# Nanobody substitutions against a PadR family transcriptional regulator

The target is a PadR family transcriptional regulator from Thermoprotei.

Target sequence: MSRAYRRLVRKLTVEVLWLYVAKVIADSGPMRAYDIRKAIEARFGFRPRAMTVYTVVYRMVREGLLQPVRVGDSTVYSLTELGRRELEAALEYLKRVVLGLSSGSGGPSP

Starting nanobody sequence: QVQLVETGGGLVQPGGSLRLSCTASGFTSSDAYGTWYRQAPGKQRELVAVISLSGGGTNYTDSVRGRFTISRDNTKNMVYLQMNSLKPEDTAVYYCNVSSSSSWGQGTQVTVSS

Here is the predicted structure of the unmutated complex.
């Protein structure tokens, strides 16, 4: 794969990691940060560094997208109402991007 | 694929009690969390209670703390929500979730009105 393609993959995975964090929590309920990392790898096939996951989770908490919840001796993270809305908006945006980039392909090819 | 079935909802007066049950087929209890959510008309789904299925630790959203109790029976793949001192603002459809389920059940309606 070209450098340009590898750069696209990085820009759409680790550099927007919050999207994947939000998605796995939205689908599976509250998770520890360790379990978020494992879920992302299992579902999407890339393995973010642990410190990157912690940094993104902390930022998402400060931005009001995630809420920490103490359960026994562990902290799990749940998706807030704002976090659910932002995830939906982001997925809608990405759908429009993909449609726009591939819209010439639905007609006759030269 | 985990299938989730919620039961136990109904119509009760303020101050009443209900016990919700969640049957989750096809999950394992190791390192998993059972949860109850609720969705009132016109609102987003919100977390109500969570339990560690392995260790039994719990937590609750503030509006239900002291009134609701989440519990589990790992031998029956069941998660429960005991709801006491019910208030009109508890009126919602209640949903459970367990582990890595990627789908939701139909939920169970709880209506608290005089």
């Amino acid at each position: 794969m070209s450098r340009a393609y590898r750069r696209l993959v990085r820009k759409l995975t680790v550099e927007v990691l919050w999207l994947y964090v939000a998605k796995v929590i939205a689908d599976s309920g509250p998770m520890r940060a360790y379990d978020i990392r494992k879920a992302i790898e299992a579902r999407f096939g890339f393995r973010p560094r642990a410190m990157t996951v912690y940094t993104v989770v902390y930022r998402m908490v400060r931005e009001g997208l995630l809420q920490p919840v103490r359960v026994g001796d562990s902290t799990v993270y749940s998706l807030t109402e704002l976090g659910r809305r932002e995830l939906e908006a982001a997925l809608e945006y990405l759908k429009r991007v993909v449609l726009g980039l591939s819209s010439g392909s639905g007609g006759p090819s030269p | 694929q985990v299938q989730l079935v919620e039961t136990g909802g109904g119509l009760v007066q303020p101050g009443g009690s209900l016990r919700l049950s969640c049957t989750a087929s096809g999950f394992t209890s190791s390192d998993a969390y059972g949860t109850w959510y609720r969705q009132a008309p016109g609102k987003q789904r919100e977390l109500v209670a969570v339990i560690s299925l392995s260790g039994g630790g719990t937590n609750y959203t503030d509006s239900v703390r002291g009134r609701f109790t989440i519990s589990r029976d790992n031998t029956k793949n069941m998660v429960y929500l005991q709801m006491n001192s019910l208030k009109p603002e508890d009126t919602a459809v209640y949903y459970c979730n367990v582990s890595s389920s990627s789908s939701w059940g139909q939920g169970t309606q709880v209506t608290v009105s005089s």

Nothing here is measured in an assay; all structures and effects on binding are a model's predictions.

## Contacts of CDR3 and CDR2

In round 1, binding with p.Ser101Asn (sequential numbering, not an antibody scheme) is predicted to hold about level. In the binder's CDR3, Ser101 only grazes target Asp27 and Ser28, whereas Asn101 hydrogen-bonds to Ser28 through its own backbone. Such a bond needs no particular side chain, which may be why the amide adds little. The starting design remains the reference, the best design so far, on which the next substitution is made.

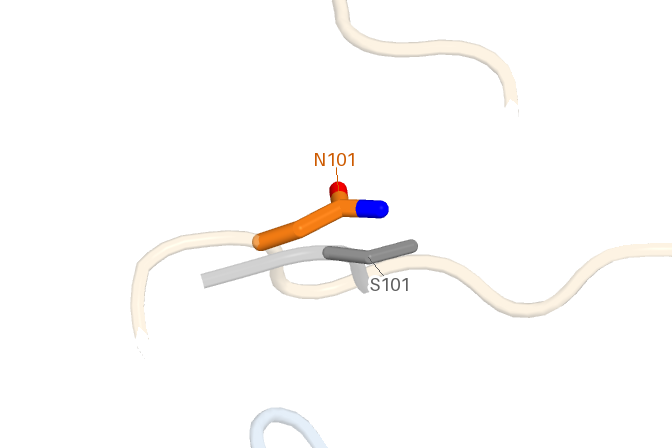
Close-up of p.Ser101Asn, with the old side chain gray and the new one orange; target residues, otherwise blue, are too distant to be drawn. Throughout, dashed lines are the polar contacts of just the one model drawn; the text counts only contacts that most of the models share.

Round 2 compares p.Asn59Tyr with the reference, and the computed outcome is positive for binding. Asn59 in CDR2 rests against target Val69 and hydrogen-bonds to the backbone of Arg70. Tyrosine gives up that bond but keeps the Val69 contact, and its broad ring probably covers the hydrophobic valine well enough to outweigh the loss. The substitution is carried forward.

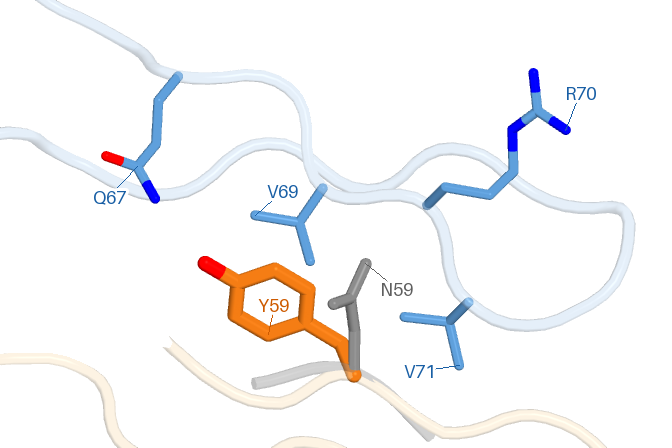
Close-up of p.Asn59Tyr with target Gln67, Val69, Arg70 and Val71.

In round 3, the model suggests that p.Asn97Asp leaves affinity far lower than before. Asn97 in CDR3 lightly contacts target Asp27, Ser28 and Gly29, while aspartate only brushes Ser28. Binder Ser102 gains contact with Asp27, but Ser101 loses the backbone hydrogen bond to Ser28 that it makes in the current reference. A negative charge introduced near Asp27 plausibly unsettles the loop.

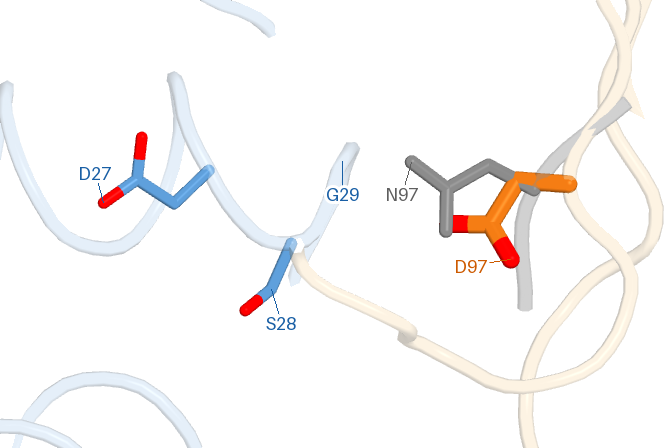
Close-up of p.Asn97Asp with target Asp27, Ser28 and Gly29.

The binder with p.Ser52Val, in round 4, is expected to bind less avidly than the reference. Ser52 in CDR2 scarcely reaches target Val71, and valine packs against it. Pairing nonpolar side chains would ordinarily seem helpful, so the contacts do not explain this result.

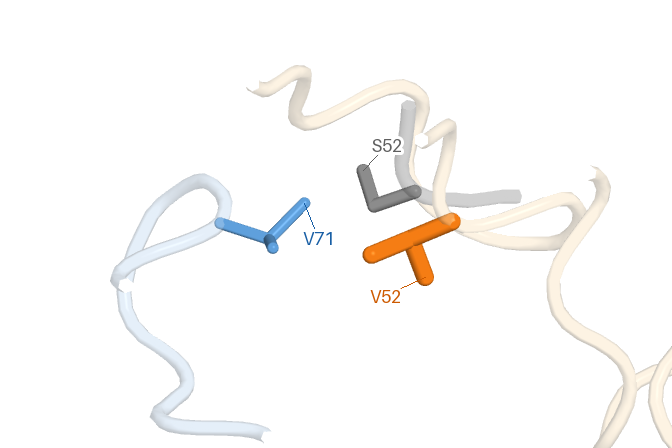
Close-up of p.Ser52Val with target Val71.

With p.Ser99Asn in round 5, predicted binding gets much better. Ser99 in CDR3 makes only marginal contact with target Ser28. Asn99 hydrogen-bonds to Ser28 through its backbone and also bonds to the target backbone at Ser28 and Pro30. The longer amide side chain appears to reach main-chain groups that serine cannot, where a target helix gives way to a loop. Asn99 joins Tyr59 in the reference.

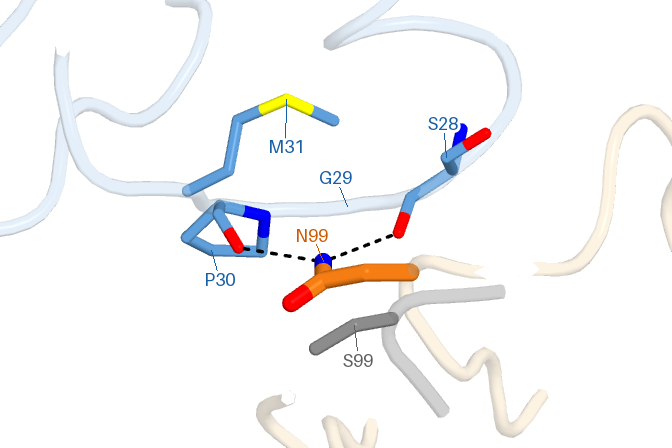
Close-up of p.Ser99Asn with target Ser28, Gly29, Pro30 and Met31.

## The flanks of CDR2 and the base of CDR3

In round 6, the p.Ile51Tyr variant is predicted to associate with the target far less readily than the reference. Ile51 in CDR2 hardly meets target Val71, yet with tyrosine the model cannot place the binder reliably. No contacts are available to explain this. The position usually points into a nanobody's core, so a bulkier ring might distort CDR2.

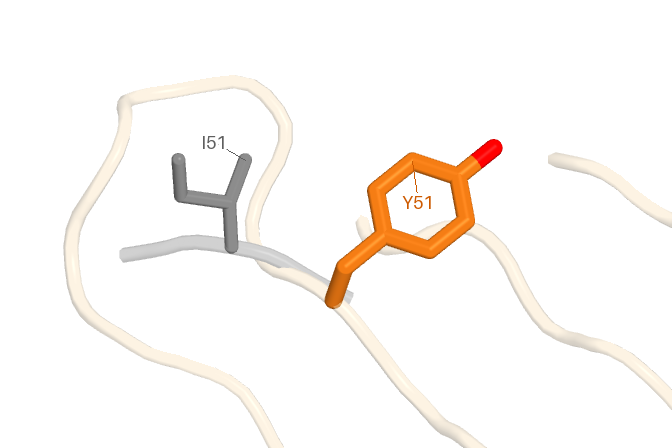
Close-up of p.Ile51Tyr, with no target residue near enough to be drawn.

In round 7, modelled binding with p.Tyr59Val worsens sharply. Binder Tyr59 lies against target Val69, whereas the valine variant has no dependable bound arrangement. Hydrophobic character alone seems insufficient here: a short, branched side chain offers neither the reach of tyrosine nor the hydrogen bond of the original asparagine.

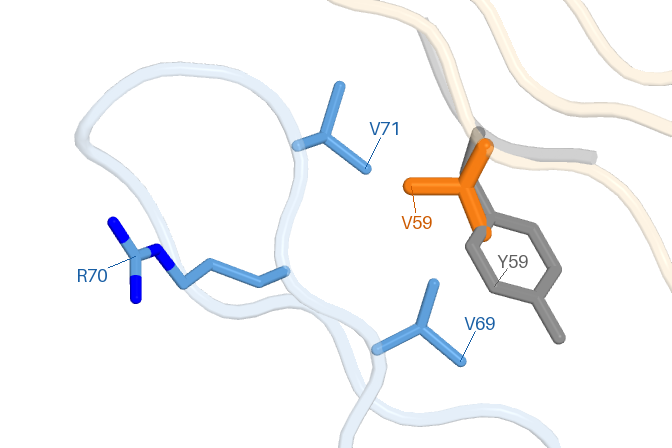
Close-up of p.Tyr59Val with target Val69, Arg70 and Val71.

Round 8 sets p.Asn97His against the reference, with a computed outcome that is negative for binding. In the reference, binder Asn97 now hydrogen-bonds to the backbone of target Asp27 and packs against Ser28. Histidine keeps both interactions, but binder Ser101 loses its backbone bond to Ser28. Aspartate costs the same bond, suggesting that a compact, neutral amide best supports the surrounding loop.

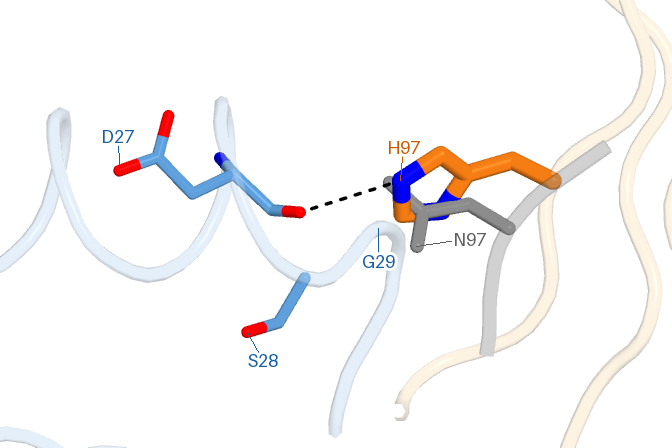
Close-up of p.Asn97His with target Asp27, Ser28 and Gly29.

## The CDR1 loop

For round 9, the model suggests that p.Tyr33Trp leaves affinity much lower than before. Binder Tyr33 sits against target Arg32 and the strand residues Val71 and Val76, a setting suited to a flat ring with a polar tip. The tryptophan variant yields no trustworthy complex. Its fused rings may be too wide for the space, although they preserve aromatic character.

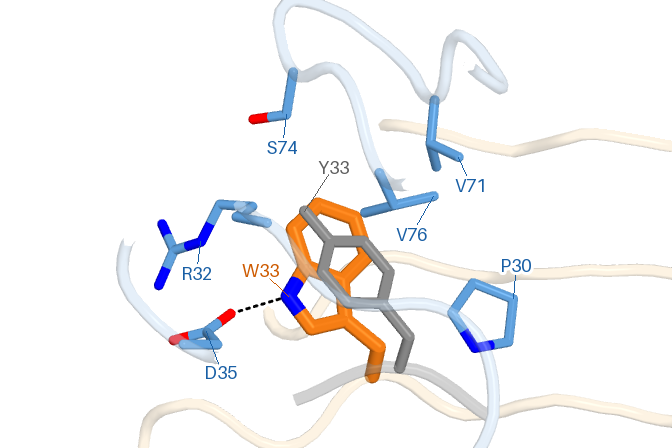
Close-up of p.Tyr33Trp with target Pro30, Arg32, Asp35, Val71, Ser74 and Val76.

In round 10, the binder with p.Asp31Tyr is expected to bind less avidly than the reference. Binder Asp31 has no consistent partner on the target, and tyrosine only skims target Ala39. Meanwhile, binder Asn99 loses its backbone hydrogen bond to target Ser28. A faint peripheral contact apparently does not repay the disturbance at CDR3.

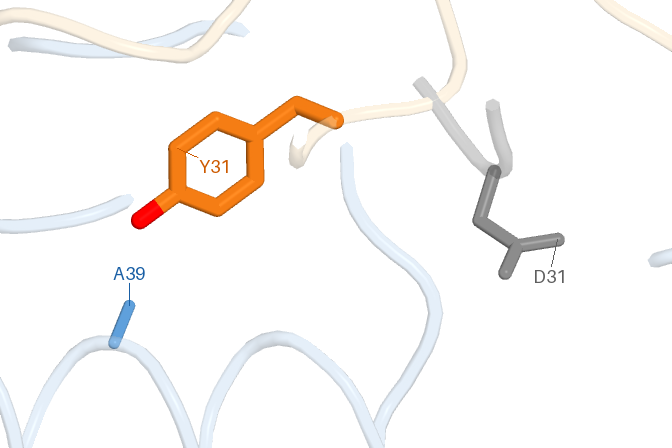
Close-up of p.Asp31Tyr with target Ala39, the old binder laid onto the new pose.

As for p.Tyr33Arg in round 11, predicted binding gets much worse. Of the tyrosine's packing partners, arginine retains only target Val76, and it brings a positive charge close to target Arg32. Binder Asp31 also ends up near the like-charged target Asp35. Binder Thr35 loses contact with target Pro30, and binder Asn97 loses its hold on Asp27 and Ser28. Repulsion and the missing ring probably shift the binder across the site.

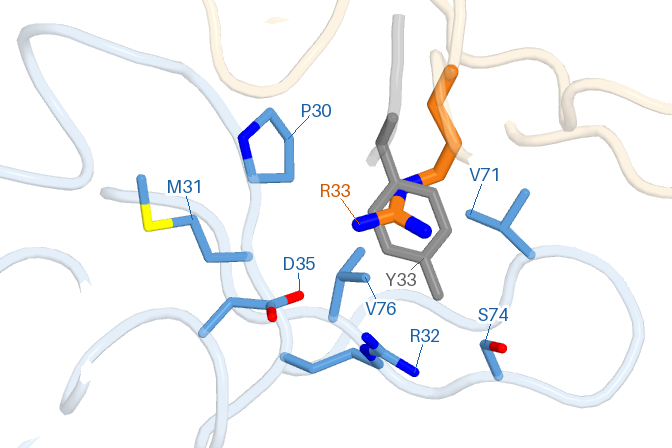
Close-up of p.Tyr33Arg with target Pro30, Met31, Arg32, Asp35, Val71, Ser74 and Val76.

The p.Tyr33Leu variant of round 12 is modelled as associating far less readily than the reference. No credible docking emerges once leucine replaces the ring that spans target Arg32, Val71 and Val76. Leucine is chemically compatible with the valines, so the likely deficit is the flat surface or the hydroxyl of tyrosine.

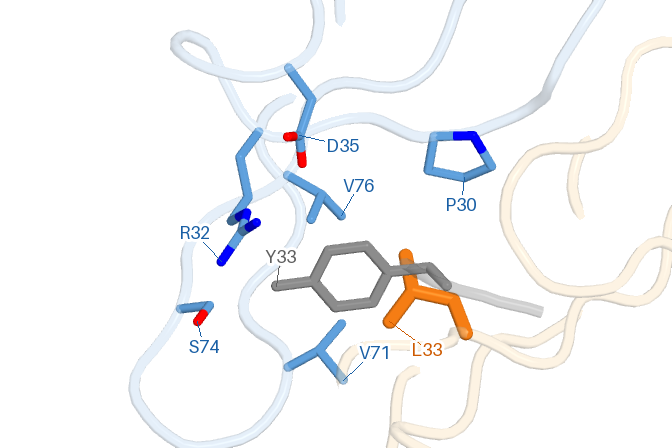
Close-up of p.Tyr33Leu with target Pro30, Arg32, Asp35, Val71, Ser74 and Val76.

## The face opposite the target's strand valines

In round 13, computed binding with p.Val50Leu worsens greatly. Val50 in CDR2 packs against target Val71. Leucine keeps that contact and extends to target Pro30, but binder Asn97 no longer packs against target Ser28. The extra bulk may act as a wedge, adding local contact at the expense of the fit nearby.

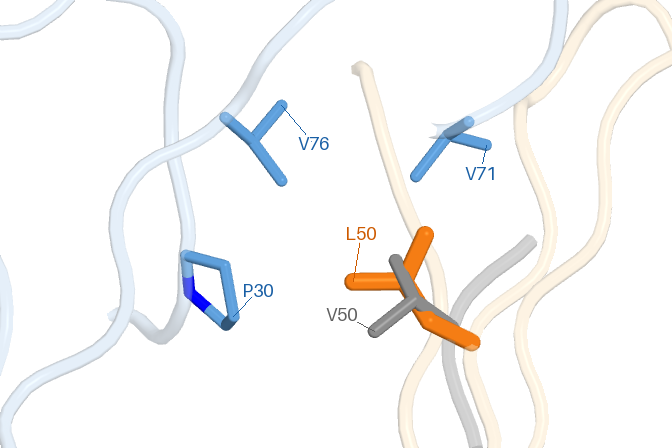
Close-up of p.Val50Leu with target Pro30, Val71 and Val76.

Round 14 compares p.Tyr59Gly with the reference, and the predicted outcome is strongly negative for binding. Glycine removes the side chain that covers target Val69, and the binder's position becomes uncertain. Added backbone flexibility could contribute, but the similar result with valine points to loss of the ring as the shared cause.

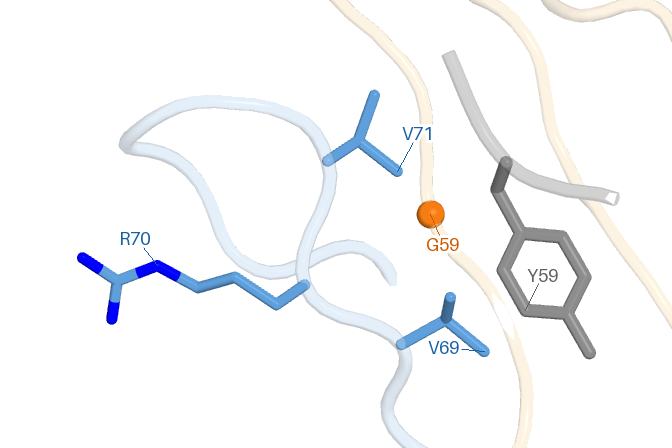
Close-up of p.Tyr59Gly with target Val69, Arg70 and Val71.

In round 15, the model indicates that p.Tyr33Thr leaves affinity far lower than before. It finds no convincing binding mode, and threonine is probably too short to bridge target Arg32, Val71 and Val76 as tyrosine does. With larger, charged, aliphatic and small polar replacements all faring poorly, this position appears to require a close match in shape.

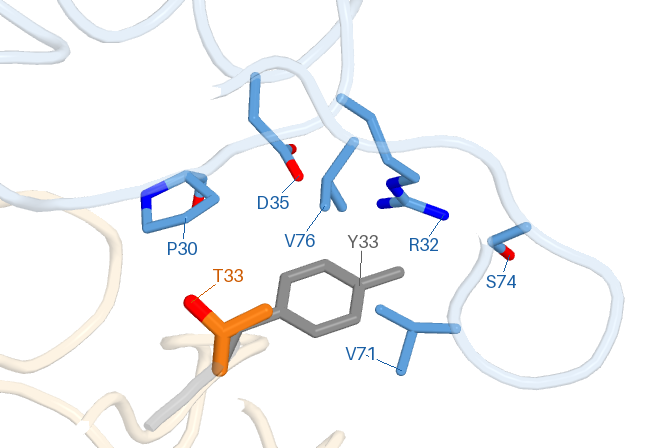
Close-up of p.Tyr33Thr, laid onto the earlier design's pose, with target Pro30, Arg32, Asp35, Val71, Ser74 and Val76.

The binder with p.Val50Ala, in round 16, is expected to bind far less avidly than the reference. Alanine lacks the branches with which valine meets target Val71, and the complex cannot be modelled with assurance. Together with the leucine result, this suggests a narrow tolerance for size at binder position 50.

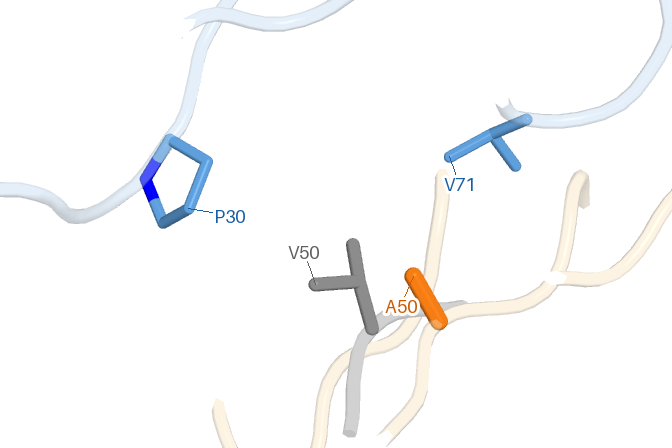
Close-up of p.Val50Ala with target Pro30 and Val71.

## The interface as a whole

The best design is p.Asn59Tyr/p.Ser99Asn. Its predicted binding is far better than that of the starting nanobody, and its interface is modelled with moderate confidence.

Final nanobody sequence: QVQLVETGGGLVQPGGSLRLSCTASGFTSSDAYGTWYRQAPGKQRELVAVISLSGGGTYYTDSVRGRFTISRDNTKNMVYLQMNSLKPEDTAVYYCNVNSSSSWGQGTQVTVSS

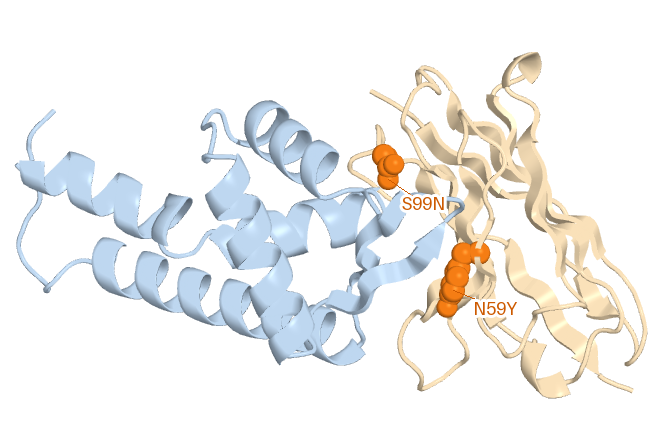
The whole final complex, with the target pale blue, the binder pale orange and the p.Asn59Tyr/p.Ser99Asn side chains as orange spheres.

The predictions favor closely fitted packing over the target's strand valines. On the binder, that means tyrosine at 33 against target Arg32, Val71 and Val76, valine at 50 against Val71, and tyrosine at 59 over Val69. Along target Asp27 to Pro30, they favor neutral amides at binder positions 97 and 99 that hydrogen-bond to the target backbone, supported by the backbone bond from Ser101 to target Ser28.

Other contacts remain untested by substitution: binder Thr35 rests on target Pro30, framework Gln44 lies against target Glu81, Arg84 and Arg85, and framework Trp104 bonds to the backbone of target Ala26.

The predictions disfavor like charges near target Asp27 or Arg32, replacing either of those interface tyrosines, resizing Val50, and adding bulk at binder positions 31, 51, 52 or 97. They favor new contacts only where the existing packing and CDR3 hydrogen bonds stay in place.